Engineer: The target is FlgN from Desulfuromonas, or possibly one domain of it: MSESVLSLHLEESLQRSIEQYQMILDLMKQITRAISSSEADLRDEVLKLGTLQQQARDHDAKLLNALRQAGHVAAGHPLFKQRLDLIGEVLTLNHLLLPKINGMMALISHELTGLKKGRSVLGGYKQTTHNQGRIVRSTV

The starting design is a 66-residue minibinder: MSLEEKLEALRKEKESQLKKPEEVQEELKDVDDERAKTIVQLGFLLVHQQYYAAVFQAVIYDEFFS

Structure prediction before any mutation:
Amino acid sequence: MSESVLSLHLEESLQRSIEQYQMILDLMKQITRAISSSEADLRDEVLKLGTLQQQARDHDAKLLNALRQAGHVAAGHPLFKQRLDLIGEVLTLNHLLLPKINGMMALISHELTGLKKGRSVLGGYKQTTHNQGRIVRSTV
Amino acid sequence: MSLEEKLEALRKEKESQLKKPEEVQEELKDVDDERAKTIVQLGFLLVHQQYYAAVFQAVIYDEFFS
């Protein structure tokens, strides 16, 4: 039986996918550590994550084609397990990050609502950017 | 239904549960906040990854391993 043996093409495709999800996992670990710091500049990391995710999705289509061409795949092959474990770790971090991101978006929305109310109360006054102390007394 | 169709349908269904990017960007126009734009983008990437991985792995598992 050759069920435990992968074609070279399928094996190379799996190894590529594993490399891609490892890079995504490492970047998500970096983001998870950095997001706790209010000073972190995450622009480059978020752009890179989007690029890596798109590359992994594009390659997943190629992996699916390689699986179909193989015609038979051994479910217990270590590369499939390794890939699945990596995706599982990515999803674990995904679940940890989402509540933090949702909370941050809610804080941003609340901050915007406060600015709109302050601007409406002031009737379009002030060209300066430092108005908290005086404006509080004048808007009451 | 093809894998691509399943992924797009799931993505559309789950994206309707979030604020749309244009709604959030409109709320941000009075605040210069690259941090806010980055956080919104990260949120979309995470939601998409969550649903994409669930759908794609389920399809592979059902098609090739079950």

Where does it sit?

Analyst: Its second helix lies along a helical face of the target, from target L42, V46 and I108 at one end to L64 and L67 at the other. Polar target residues, including Q53, R57, D60 and N94, interrupt this hydrophobic surface. All structures and outcomes here are computed from models of the interface, so every statement about binding is a prediction rather than a measurement.

Engineer: The first design makes the binder replacements Y52H and F64M. How does it compare with the start?

Analyst: Y52 lies against target R57 and D60, hydrogen bonding to the latter, and F64 touches target L67. Predicted affinity is higher, making this the incumbent, the best design so far. H52 keeps the hydrogen bond with a smaller ring, while flexible M64 reaches target F80. Either replacement could be responsible.

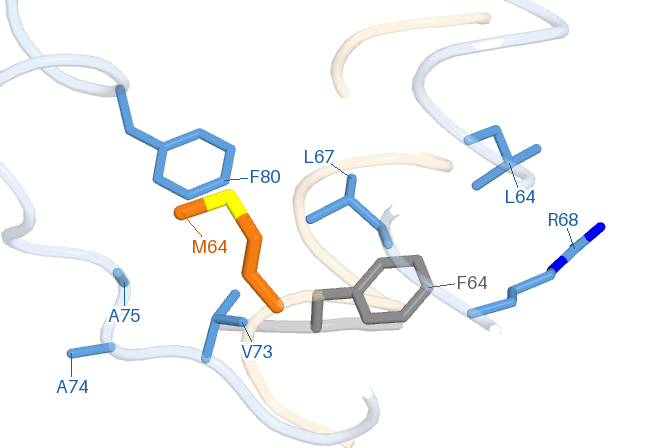
F64M beside target L67, A75 and F80, with the old side chain gray, the new one orange and target residues blue. Here and below, any dashes link polar atoms that lie close in one sampled model; some don't hold up in repeat predictions, and the text doesn't count them.

Engineer: What about E27L, E34F, I39R and Q49E on that incumbent?

Analyst: E27 hydrogen bonds to target S109, E34 forms a salt bridge with target R43, I39 contacts target M104 and I108, and Q49 hydrogen bonds to target Q53 and N94. Predicted affinity is far lower, and no reliable pose emerges. Arginine in a hydrophobic patch is a plausible cause, though three polar contact residues change too.

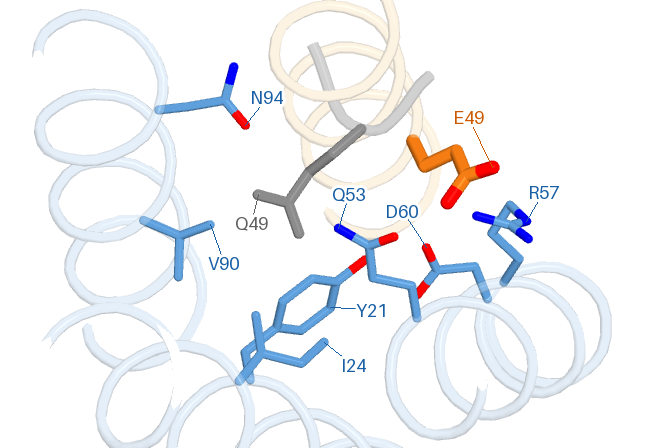
Q49E laid onto the earlier pose, near target Q53, V90 and N94.

Engineer: And Q41Y, L45V, V47F and E63I?

Analyst: Q41 and L45 share target V46, with L45 also covering target L49 and G50. V47 grazes target L98, and E63 pairs with target R68. This design has lower predicted affinity. Y41 adds target L47, but the shorter V45 loses target V46, I63 cannot form the salt bridge, and F47 gains nothing. The losses probably outweigh the added contact.

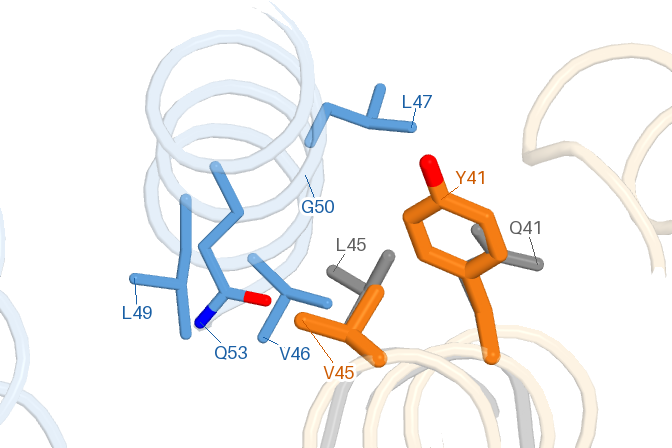
L45V and Q41Y with target V46, L47, L49 and G50.

Engineer: What happens with L42W, L45K, F56Q and Q57P?

Analyst: Both leucines touch target V46, and binder L42 also meets target I101. F56 rests on target D60 and L64, and Q57 on target I87. Predicted affinity is much lower, with no dependable placement of the binder. Proline may disrupt the helix, tryptophan may crowd its site, and lysine brings charge to a nonpolar surface, but their effects cannot be separated.

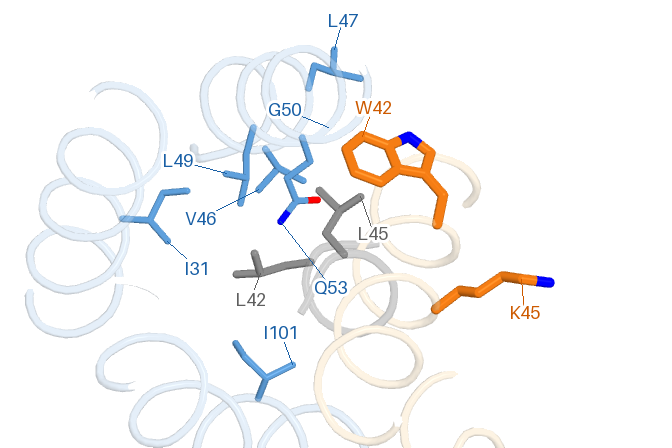
L42W and L45K laid onto the earlier pose, around target V46, L49 and I101.

Engineer: How do E27V and L46A fare?

Analyst: E27 supplies the hydrogen bond to target S109, while L46 nestles among target N94, L97, L98 and I101. The pair lowers predicted affinity. V27 makes no lasting contact. A46 keeps the backbone hydrogen bond to target N94 but packs only against target L98, and binder P21 and V24 leave target M105. Lost reach at either position could explain it.

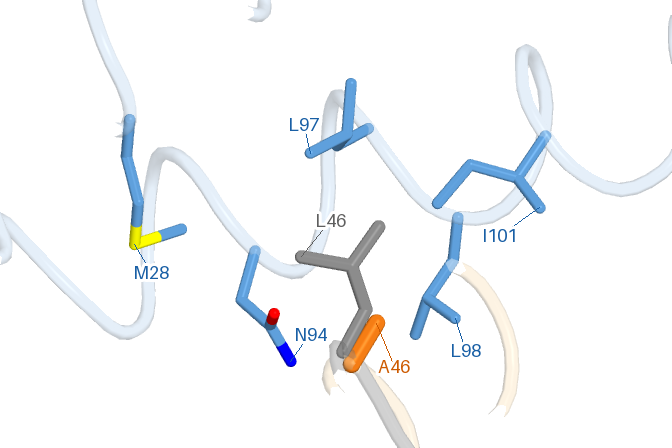
L46A among target N94, L97, L98 and I101.

Engineer: What do L28Y and Q49T do?

Analyst: L28 touches target I108 and L112, and Q49 bridges target Q53 and N94. Predicted affinity is about the same, so the incumbent stays. Y28 hydrogen bonds to the backbone of target M105, and T49 retains a hydrogen bond to target Q53. The new bond may offset packing lost elsewhere on target M105.

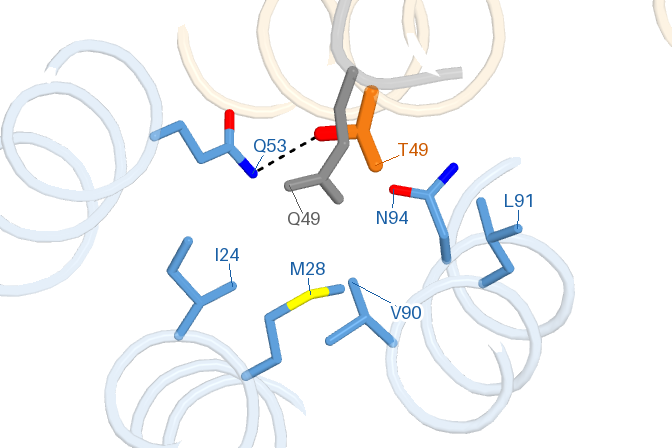
Q49T with target Q53, V90 and N94.

Engineer: And L42R with Q49I?

Analyst: Binder L42 sits between target V46 and I101, and Q49 has those same polar partners. Here predicted affinity is far lower. The binder adopts a different pose, with R42 on target I108 and I49 on target V46 and I101. Putting charge at a hydrophobic position while removing a hydrogen-bonding side chain probably spoils the original match.

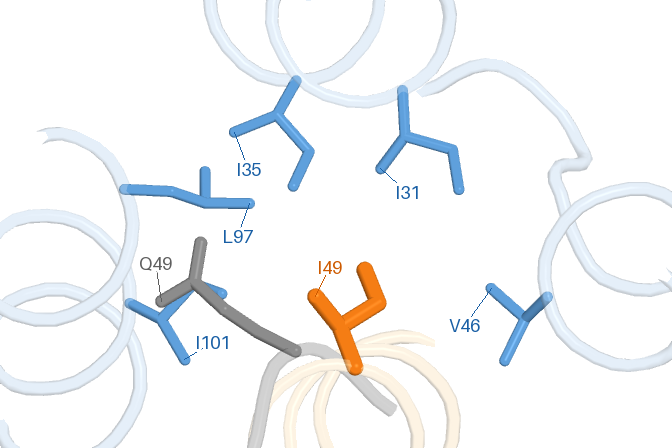
Q49I near target V46, L97 and I101, with the old binder laid onto the new pose.

Engineer: What comes of K19R and F56Y?

Analyst: K19 only brushes target N102, M105 and S109, while F56 lies on target D60 and L64. Predicted affinity is much higher, and both replacements carry forward. R19 has no stable contact, whereas Y56 keeps the old partners and adds target R83. A polar tip may suit that charged neighborhood, although tyrosine is not tested alone. Binder V47 and I60 also gain packing on target L98 and F80, respectively.

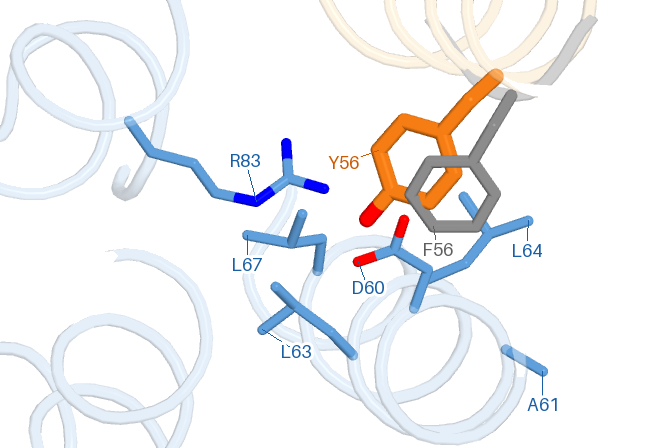
F56Y beside target D60, L64 and R83.

Engineer: Next are V31S, A36G, Y56Q and M64F. What changes?

Analyst: V31 touches target L112, A36 touches target I108, and Y56 spans target D60, L64 and R83. M64 contacts target A74, A75 and F80, with a backbone hydrogen bond to target H72. Predicted affinity is higher, giving a new incumbent. S31 and G36 make little contact, but Q56 hydrogen bonds to target R83, and F64 spreads across target L67, R68, G71, A75 and F80. Those gains may dominate. Phenylalanine reaches more here than in the starting design, suggesting that its fit depends on the surrounding sequence.

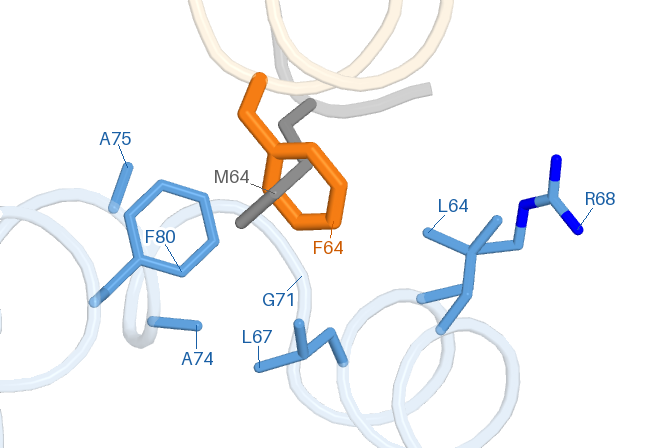
M64F among target L67, R68, G71, A75 and F80.

Engineer: How about Q41H and A53L?

Analyst: Q41 rests on target V46, and A53 on target L91. There is little change in predicted affinity, and neither is kept. H41 holds the same contact, while L53 adds target Y21, I87 and V90. Binder Q49, Q56 and V59 each lose packing, so leucine may gain at its neighbors' expense.

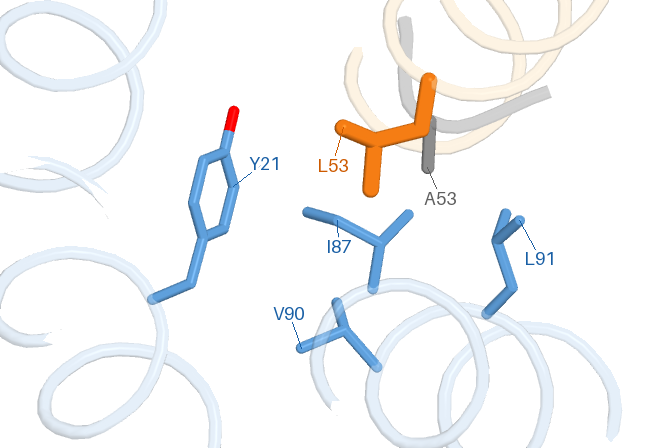
A53L with target Y21, I87, V90 and L91.

Engineer: And Q17L with Q57M?

Analyst: Both glutamines are marginal, Q17 skimming target L98 and Q57 skimming target I87, G88 and L91. Predicted affinity stays roughly level, and the incumbent remains. L17 is still peripheral, while M57 settles against target L84 and I87. That hydrophobic match looks reasonable, and the contacts do not clearly explain the lack of benefit.

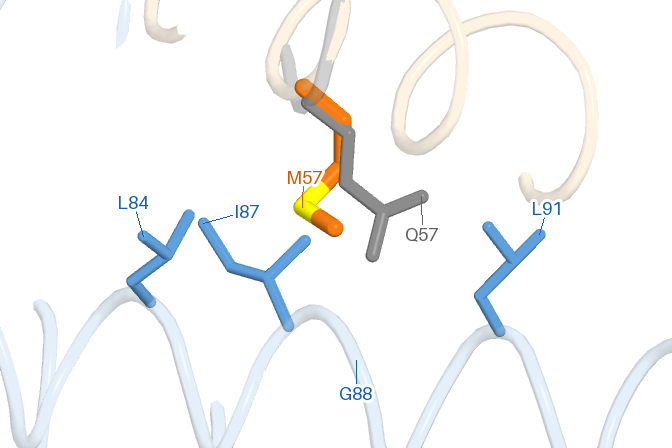
Q57M beside target L84, I87, G88 and L91.

Engineer: What follows from L46D and H48E?

Analyst: L46 occupies the patch formed by target N94, L97, L98 and I101, while H48 has no persistent partner. Predicted affinity is essentially unchanged, so the pair is not adopted. D46 hydrogen bonds to target N94 and the backbone of target L98, and E48 remains unengaged. Polar bonds may compensate for reduced packing, an option that alanine's side chain lacks.

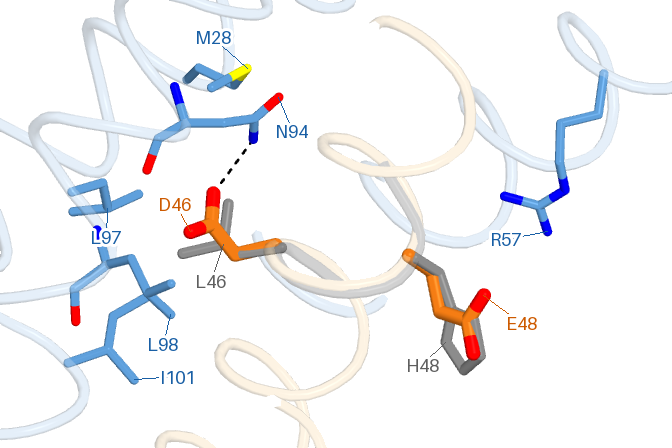
L46D and H48E with target R57, N94, L98 and I101.

Engineer: What about S2T, R19K, G43A and A53L?

Analyst: S2 and R19 have no regular target partners, G43 lies just within reach of target L98, I101 and M105, and A53 meets target L91. The design roughly matches the incumbent in predicted affinity and does not replace it. T2 and K19 stay unengaged, A43 touches target M105, and L53 again reaches target Y21, I87 and V90. Binder K20, L46 and Q49 lose contacts, suggesting another even trade.

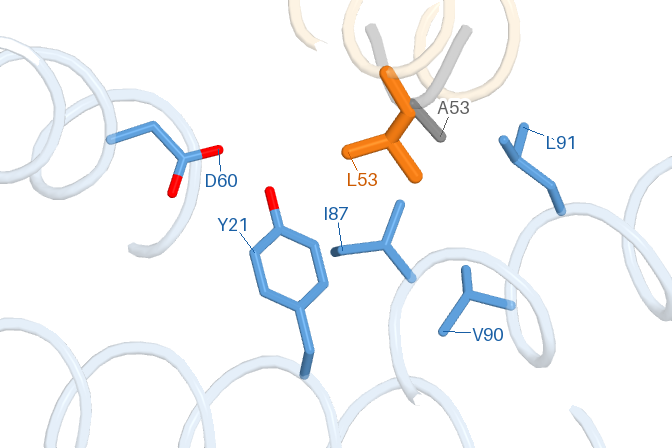
A53L near target Y21, D60, I87, V90 and L91.

Engineer: How do K20L, Q41E, H48D and Q56M compare?

Analyst: K20 lies on target M105 and A106, Q41 on target V46, and H48 is free. Q56 touches target D60 and hydrogen bonds to target R83. Predicted affinity comes out far lower. L20 and E41 keep the old contacts and D48 has no steady one, but M56 loses the bond to target R83. That loss is a suspect, as is the packing lost by binder P21 and V24. Aspartate's poor helix propensity could also contribute.

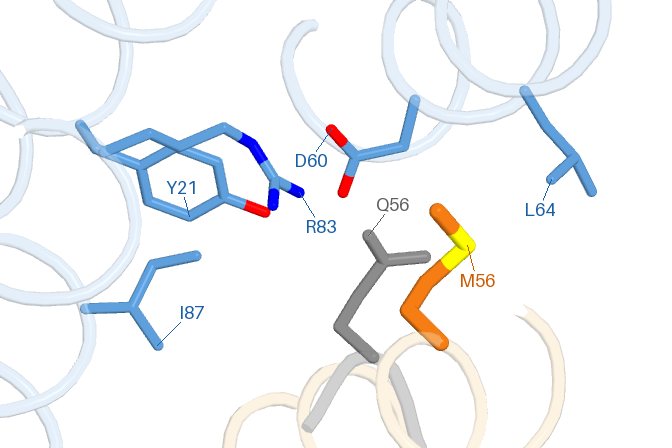
Q56M beside target D60, L64 and R83.

Engineer: And G36H with A53L?

Analyst: G36 scarcely reaches target I108, and A53 contacts target L91. Together they give lower predicted affinity. H36 presses against target I108 and L53 makes its familiar contacts, while binder K20 and P21 lose target M105. Since A53L appears in two designs with little change, bulk at position 36 is the likelier cause, perhaps by displacing the first helix.

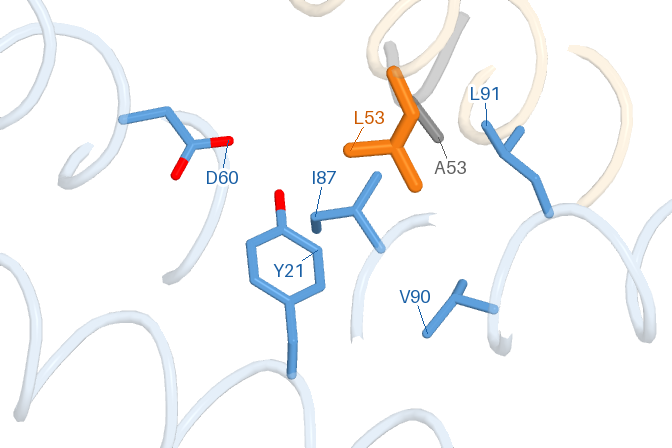
A53L among target Y21, I87, V90 and L91.

Engineer: What is the result of I39V, L42V, L46R and F64G?

Analyst: I39 covers target M104 and I108, binder L42 and L46 share target I101, and F64 fills the patch around target L67 and F80. Predicted affinity is much lower, and the pose is too uncertain to assign contacts. Trimming three hydrophobic side chains and making another long and charged probably weakens packing along the whole helix.

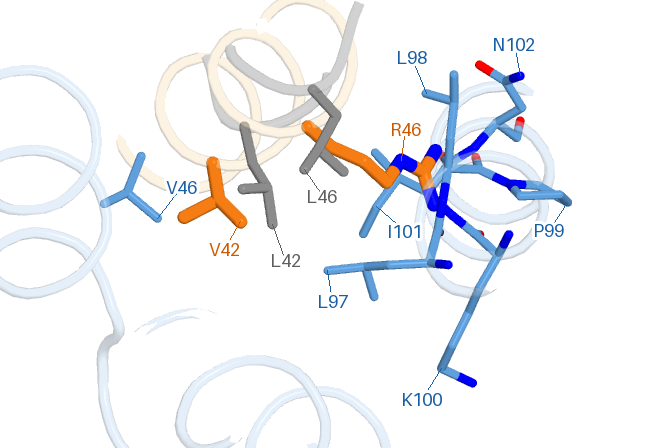
L46R and L42V laid onto the earlier pose, near target V46, L97, L98 and I101.

Engineer: How about R35H and I39S?

Analyst: R35 makes only glancing contact with target I35, S38 and M104, whereas I39 sits against target M104 and I108. Again predicted affinity is far lower, without a trustworthy pose. Small, polar serine seems a poor substitute on that nonpolar patch. Every design altering I39 fares this way, although each carries other replacements.

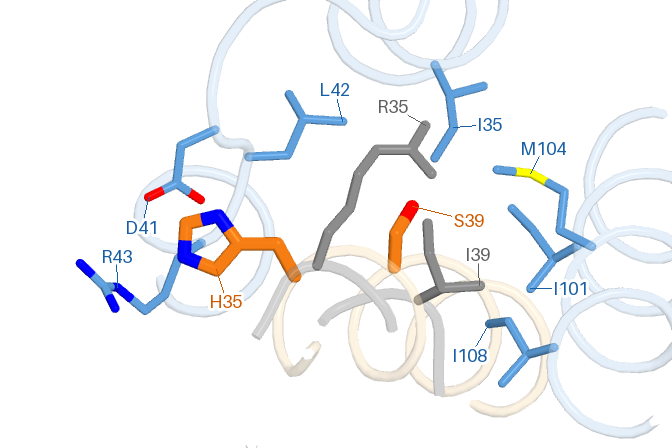
I39S and R35H laid onto the earlier pose, near target I35, M104 and I108.

Engineer: And K20L with Q41E?

Analyst: K20 contacts target M105 and A106, and Q41 contacts target V46. Predicted affinity hardly moves, leaving the incumbent in place. L20 touches target N102 and M105, and E41 stays on target V46, probably because side-chain carbons suffice at both sites. This points to H48D, Q56M or their combination with this pair as the trouble in the earlier design containing all four.

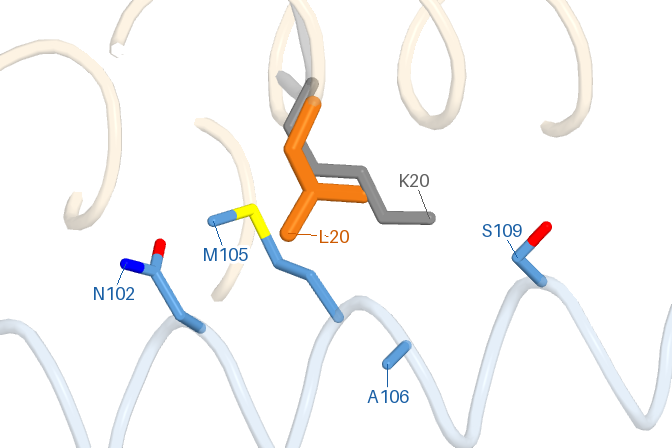
K20L beside target N102, M105, A106 and S109.

Engineer: Which design is best overall?

Analyst: The one carrying K19R, V31S, A36G, Y52H and F56Q relative to the start, with position 64 back to phenylalanine. Its modelled interface is confident, and its predicted affinity is far higher than the starting design's. Its sequence is: MSLEEKLEALRKEKESQLRKPEEVQEELKDSDDERGKTIVQLGFLLVHQQYHAAVQQAVIYDEFFS

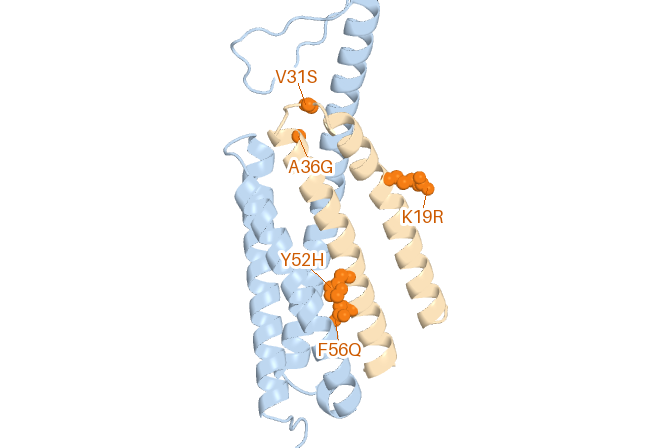
The whole final complex, with the target pale blue, the binder pale orange and side chains that differ from the start as orange spheres.

Engineer: What does this target want from a binder?

Analyst: The predictions favor a helix with hydrophobic patches flanking a polar stretch, though grouped replacements leave individual roles inferred. Binder I39, L42 and L45 supply aliphatic packing against target M104, I108, I101 and V46, supported by first-helix contacts around target M105. At the other end, binder I60 and F64 cover target F80, and binder E63 pairs with target R68. Position 46 appears to accept either leucine's packing or aspartate's hydrogen bonds near target N94.

Between the patches, the predictions favor a neutral polar residue at binder position 49 facing target Q53, a hydrogen-bonding ring at 52 for target D60, and glutamine or tyrosine at 56 to reach target R83. Extra hydrophobic bulk at 53 or 57 brings no evident benefit. They disfavor designs that shrink or charge positions 39, 42 and 45, put bulk at 36, or place proline within the interface helix.